Student: The target is a fatty acid hydroxylase domain-containing protein from a viral metagenome.

Target sequence: MFDLYSSIQILGGVLFMSTFTSYATCKFYNYPFINPEYSVEKIYNRSKTMVTNLFIVTSETVFLTSNILYPRLDQQPHSLIHSSANIFLYVLCVELFYYTYHIWIHKNPLYKYIHADHHTSINVYPFDTFYINLYDYQFLILSLGVPLMIVKVNMFEHILTLYYYLTYSYLTHSKILGEHHHIHHKKFVYNFCLSIPIFDILFGTYYNNKNNNEKRVI

Starting binder: SPEPKRMMAQTKKYLAAGQLDEAKDLVLEAEDLNDNAPPSPETEATKDELDQLEHDTNLPLYERALAQQ

Folding the sequences together gives this model.
Amino acid sequence: MFDLYSSIQILGGVLFMSTFTSYATCKFYNYPFINPEYSVEKIYNRSKTMVTNLFIVTSETVFLTSNILYPRLDQQPHSLIHSSANIFLYVLCVELFYYTYHIWIHKNPLYKYIHADHHTSINVYPFDTFYINLYDYQFLILSLGVPLMIVKVNMFEHILTLYYYLTYSYLTHSKILGEHHHIHHKKFVYNFCLSIPIFDILFGTYYNNKNNNEKRVI
Amino acid sequence: SPEPKRMMAQTKKYLAAGQLDEAKDLVLEAEDLNDNAPPSPETEATKDELDQLEHDTNLPLYERALAQQ
Repeated sequence: MFDLYSSIQILGGVLFMSTFTSYATCKFYNYPFINPEYSVEKIYNRSKTMVTNLFIVTSETVFLTSNILYPRLDQQPHSLIHSSANIFLYVLCVELFYYTYHIWIHKNPLYKYIHADHHTSINVYPFDTFYINLYDYQFLILSLGVPLMIVKVNMFEHILTLYYYLTYSYLTHSKILGEHHHIHHKKFVYNFCLSIPIFDILFGTYYNNKNNNEKRVI
Repeated sequence: SPEPKRMMAQTKKYLAAGQLDEAKDLVLEAEDLNDNAPPSPETEATKDELDQLEHDTNLPLYERALAQQ
């Protein structure tokens, strides 16, 4: 079993740093972190939901990482080239798992119960990134966790990949890193990747504003 | 330009009437007109309103498509 306190520090540290980096990036580009049209009451109610769900999911994830995922990590240091390859493969694996879940849920009647709550964020901002219910969260955890059983990464590579993916997730709920995920929230049936839209491009679900052929909803 | 705003008002009338396909066609046309206009604070604000309206139009269309599966 990996040390429980160390798992708390790693997961808490990455969440804090990804949130801080995302907020700082928004300030640098003079981009709102929170939708300016949200009332104080809406911000409070969403924050309360997000903090509650984050506490539950982080507690679950601490036990999962301590008991299963972190004991399986490679204990060896790696060269820069080896680490770069591992991070690249790990990112691709996470995105493939998330793409697979995300496109499946958008074609499934269970969408209403699992993923629809996230889509109540209409013009999305980084604040809305983790406005997701506990069911949706489980698939996000699986998308981040199962690749650790496939790609033999060490802790450094895991932390960097997790920090990258969470930071990118925040920023794709803005227009700073492109519009592909904003388009997803508007159109539903395109752009299922959360970070880089590689699998949307490969599998024919990519949409940009230069494409005038609006296909049909599903 | 006032034309996208007029089209948005008509789109809302189509939505209220349950004319989803007509609402979709019109909001997409309004978006295209606003995107082709010279960039300005007005076209950016109108773009935000159009994004909201397109979402409001797409949602019932998406739900209809899921129900038909």

Tutor: Every structure and change in binding here is a computer prediction, not an observation.

Student: In the binder's third helix, L59 rests against the target's F188. Does L59A make the binder less effective?

Tutor: Yes, it is predicted to be far less effective, with no reliable placement on the target. Alanine is probably too short to cover the aromatic ring.

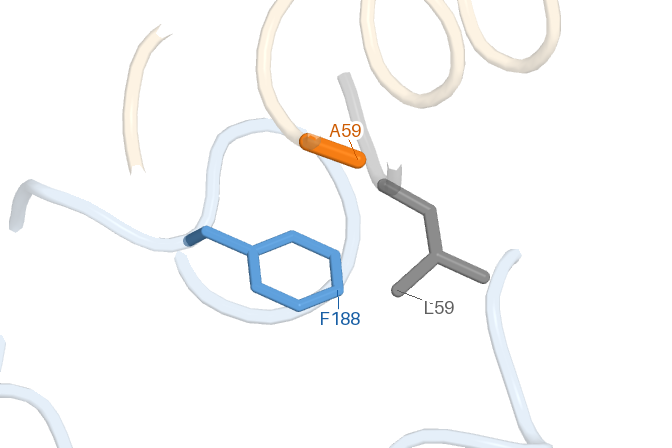
L59A beside target F188, with the old side chain gray, the new one orange and the target blue. Dashes in these pictures mark polar contacts in a single prediction; a bond that most other predictions lack is treated as absent in the text.

Student: Binder N58 also lies against F188 and hydrogen-bonds to the target's K186 backbone. What does N58E with L59V do to the complex?

Tutor: It weakens it in the model, leaving the pose uncertain. Glutamate lacks asparagine's hydrogen-bond donor and valine is shorter than leucine, so either could be responsible.

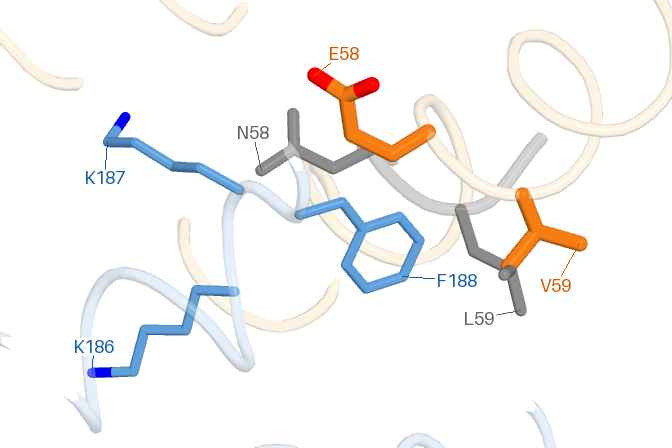
N58E and L59V with target K186, K187 and F188.

Student: Binder L28, in the second helix, grazes target K187 and E214. Binder E54, in the third, lies along K186 and forms salt bridges with it and K187, though near the like-charged E214. Should L28V with E54D be avoided?

Tutor: Yes, predicted binding drops, and no trustworthy pose emerges. Aspartate may fall short of the lysines, but the effect of L28V can't be separated out.

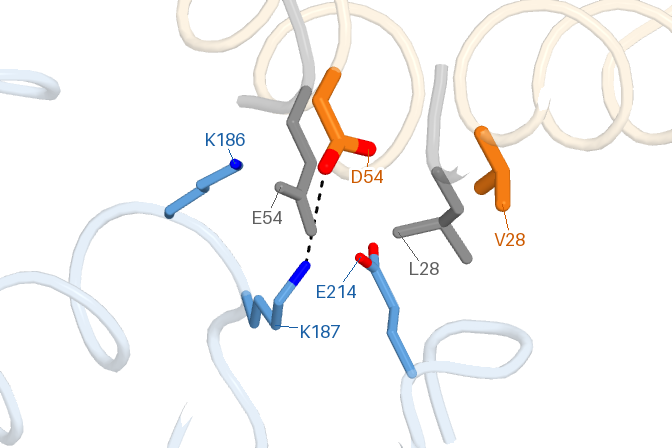
L28V and E54D with target K186, K187 and E214.

Student: In the third helix, binder D51 forms salt bridges with target K175 and K186, leans on K186 and hydrogen-bonds to H182. Tell me if D51E compromises binding.

Tutor: Yes, severely, according to the model, which can't settle on a pose. The charge is unchanged, so the extra length probably fits poorly.

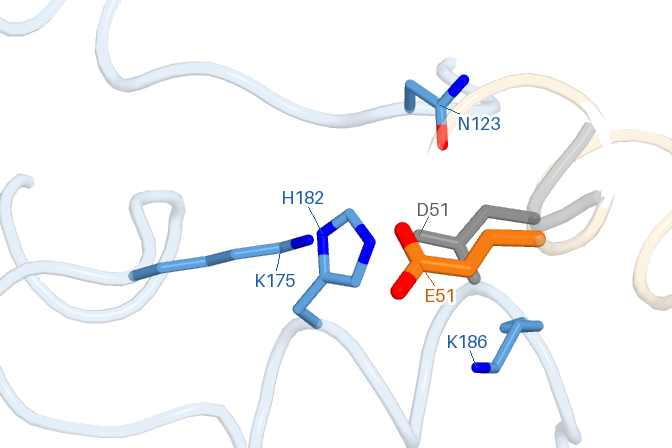
D51E overlaid on the earlier pose, with target K175, H182 and K186.

Student: Further along, binder Y62 hydrogen-bonds to target H106 and nestles against H106, Y111, F188, V189 and V217. Does Y62F make it less effective?

Tutor: No, it is predicted to be about equally effective, so the starting design remains the incumbent, our best so far. Phenylalanine loses the hydrogen bonds and V217 but keeps the other packing, and binder K47 is no longer close to the like-charged K186. The ring seems to matter more than the hydroxyl.

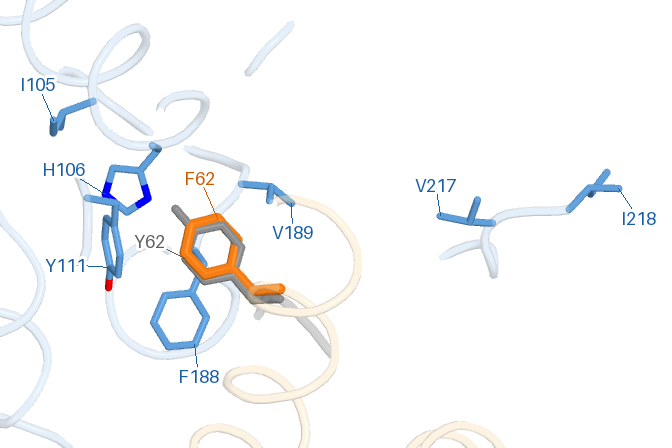
Y62F with target H106, Y111, F188, V189 and V217.

Student: Binder E54 pairs with target K186 and K187, while Q69, at the binder's tip, just brushes K107. What does E54N with Q69N do to the complex?

Tutor: It greatly weakens the modelled complex, and the pose becomes doubtful. I suspect the lost salt bridges, though Q69N may contribute.

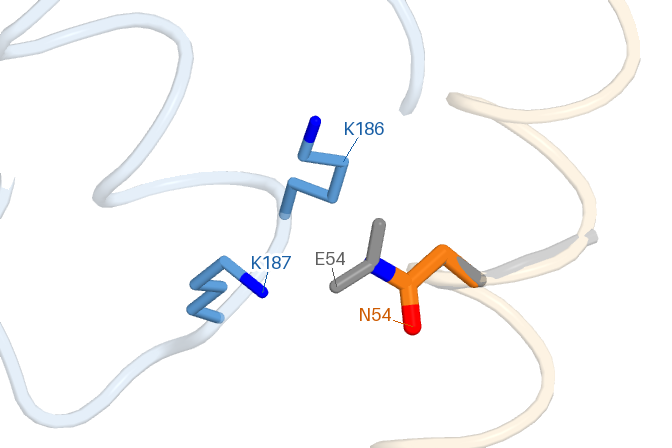
E54N overlaid on the earlier pose, with target K186 and K187.

Student: E54 also sits near the target's negative E214. Should E54K be avoided?

Tutor: Yes, predicted binding drops sharply, with no dependable pose. Repulsion from K186 and K187 probably outweighs any attraction to E214.

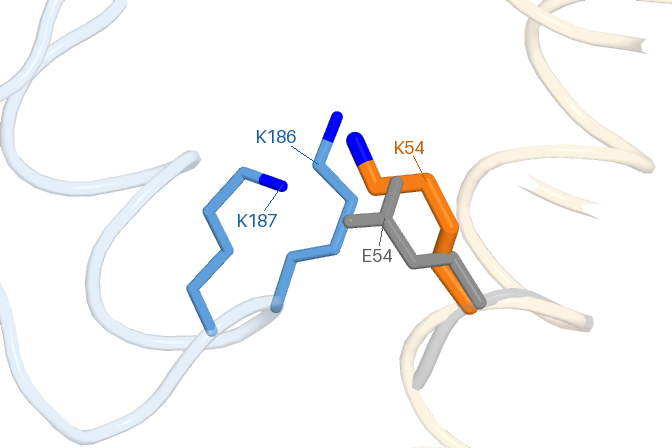
E54K overlaid on the earlier pose, with target K186 and K187.

Student: Glutamine is about the size of the glutamate facing those lysines. Tell me if E54Q compromises binding.

Tutor: Yes, heavily in the prediction, and again the placement is unclear. With shape nearly preserved, this is the best evidence that position 54 needs its negative charge.

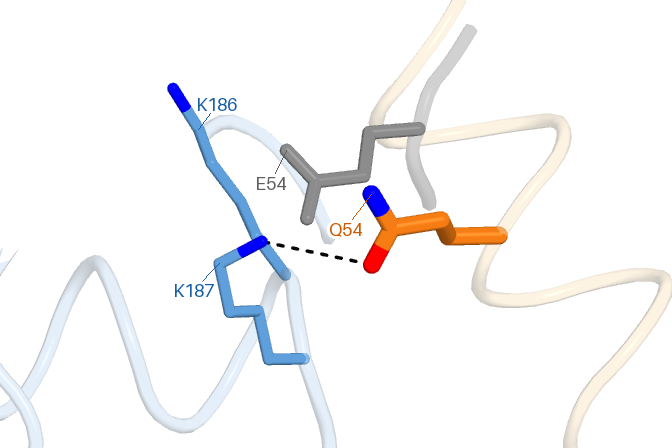
E54Q with target K186 and K187.

Student: N34, in the binder's second helix, has no lasting contact with the target. Does N34H make it less effective?

Tutor: No, it is predicted to be more effective, and this variant becomes the incumbent. H34 makes no lasting contact either, and binder H55 loses its hydrogen bond to the target's H119 backbone. The contacts don't explain the gain.

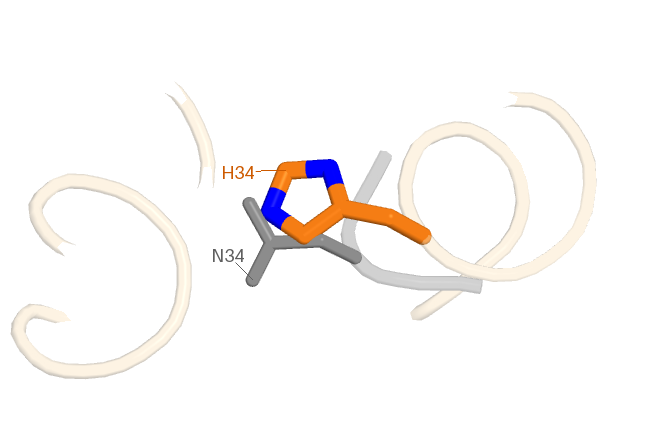
N34H, with no target residue near enough to draw.

Student: In this incumbent, D51 touches target H182 and pairs with K186, while E54 pairs with K186 and K187. What does D51H with E54D do to the complex?

Tutor: The computed complex is much weaker, with no convincing pose. Removing one acid and shortening the other probably undermines the hold on K186, though their shares are unknown.

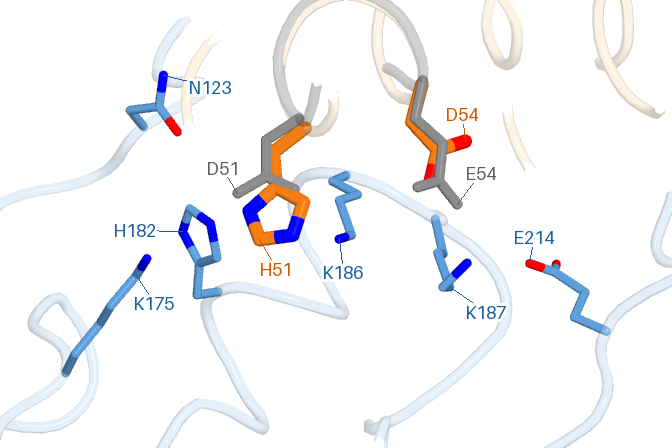
D51H and E54D overlaid on the earlier pose, with target H182, K186 and K187.

Student: Binder D48, in the third helix, only skims target N123 and K175, and L59 rests on F188. Should D48L with L59K be avoided?

Tutor: No, the pair boosts predicted binding, and both swaps join N34H in the incumbent. L48 hydrogen-bonds to N123 through its backbone, K59 still lies against F188, and binder H55 regains its bond to H119. Lysine's long carbon chain may cover the ring as alanine could not, but neither swap can take sole credit.

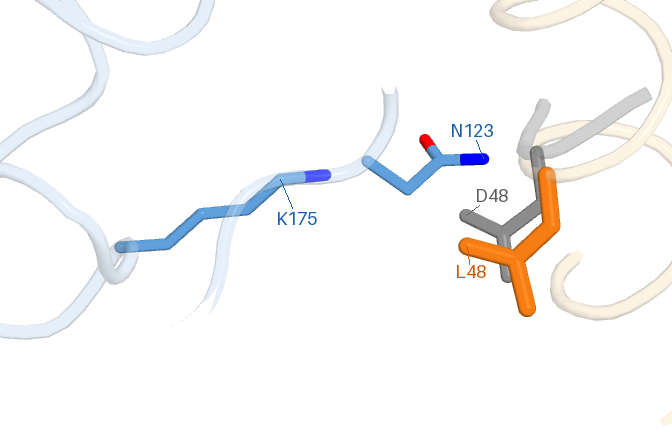
D48L with target N123 and K175.

Student: Binder D51 now leans on target K186 and keeps that salt bridge. Tell me if D51E compromises binding in this setting.

Tutor: Yes, the model finds it weaker. E51 reaches target K175 and H182 and still touches K186, but loses the salt bridge to it. Binder E31 also loses its salt bridge to K187, and H55 its bond to H119. The longer acid seems to gain partners while unsettling its neighbors.

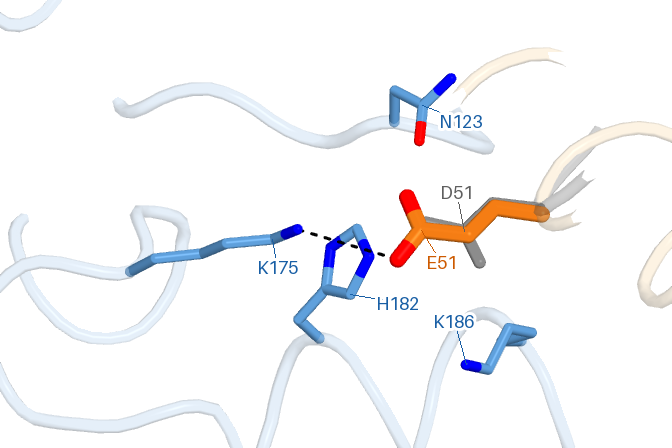
D51E with target K175, H182 and K186.

Student: Binder D32, in the second helix, scarcely meets target N212, while D51 pairs with K186. Does D32S with D51N make it less effective?

Tutor: Yes, far less in the prediction, which offers no firm pose. Asparagine keeps aspartate's size but cannot form the salt bridge, a plausible cause, although D32S may also matter.

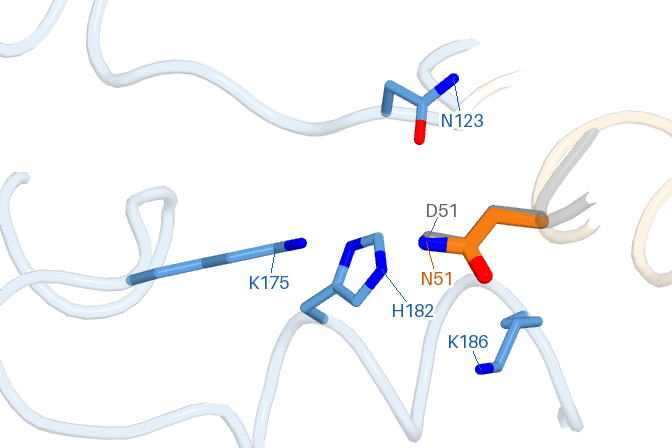
D51N overlaid on the earlier pose, with target K175, H182 and K186.

Student: In the third helix, binder Q52 sits against the target's I122. What does Q52K do to the complex?

Tutor: It strengthens the predicted complex, and the incumbent takes on the swap. K52 still sits against I122. Its carbon chain may suit that nonpolar side chain, but no new contact accounts for the gain.

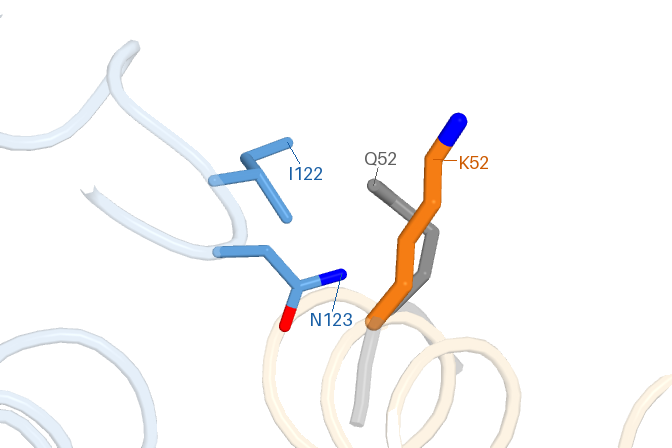
Q52K with target I122 and N123.

Student: Binder L48 now presses on target N123 as well as hydrogen-bonding to it, and A65, late in the third helix, touches I218. Should L48D with A65P be avoided?

Tutor: Yes, predicted binding drops steeply, and the pose is unresolved. Aspartate may give up leucine's packing, and proline tends to disrupt helices. Earlier designs tolerated D48, so this needn't be the reversal's doing alone.

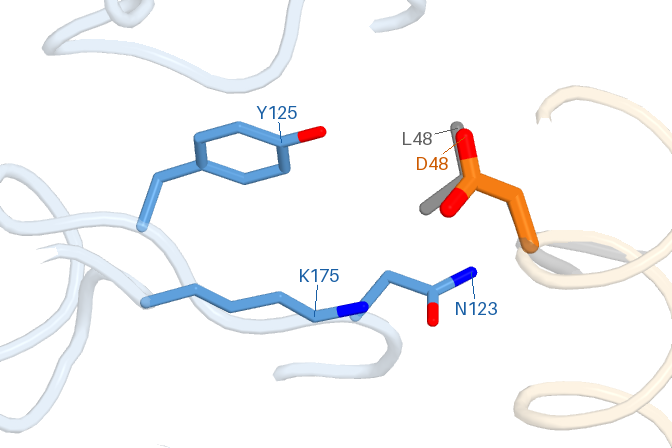
L48D overlaid on the earlier pose, with target N123, Y125 and K175.

Student: Which design comes out best overall?

Tutor: The one carrying N34H, D48L, Q52K and L59K. It is predicted to bind far better than the start, with a confidently modelled interface.

Final binder: SPEPKRMMAQTKKYLAAGQLDEAKDLVLEAEDLHDNAPPSPETEATKLELDKLEHDTNKPLYERALAQQ

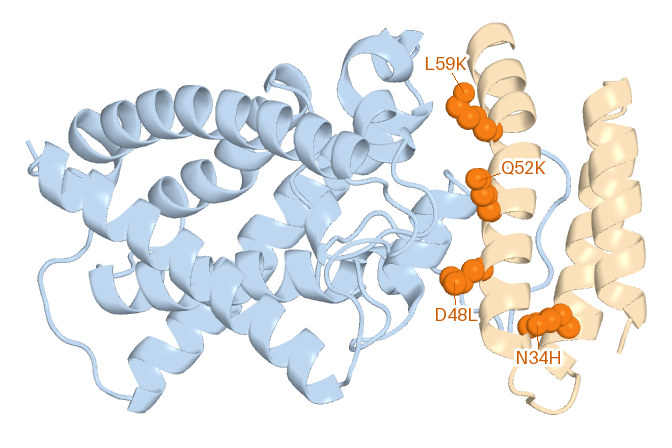
The final complex, with the target pale blue, the binder pale orange and the changed side chains as orange spheres.

Student: What does this target want from a binder?

Tutor: The predictions favor a helix presenting acids to the target's lysines: aspartate at 51 for K186 and K175, and glutamate at 54 for K186 and K187. Both charge and length appear to matter.

Around target F188, they favor a long side chain at 59 and an aromatic ring at 62, whose hydroxyl seems optional. Binder H55 and N58 also meet F188 and hydrogen-bond to the target's backbone, though neither is varied alone. Lysine at 52 is preferred against I122, and leucine at 48 beside N123, the latter gaining only alongside K59. Histidine at 34 helps for unclear reasons.

At the edge of the modelled interface, binder D21 and D25 pair with target R216, K24 with E214, and E31 with K186 and K187, while L66 rests near Y111.

The predictions argue against neutralizing or resizing the acids at 51 and 54, reversing the charge at 54, shrinking 59 and, less certainly, putting proline at 65.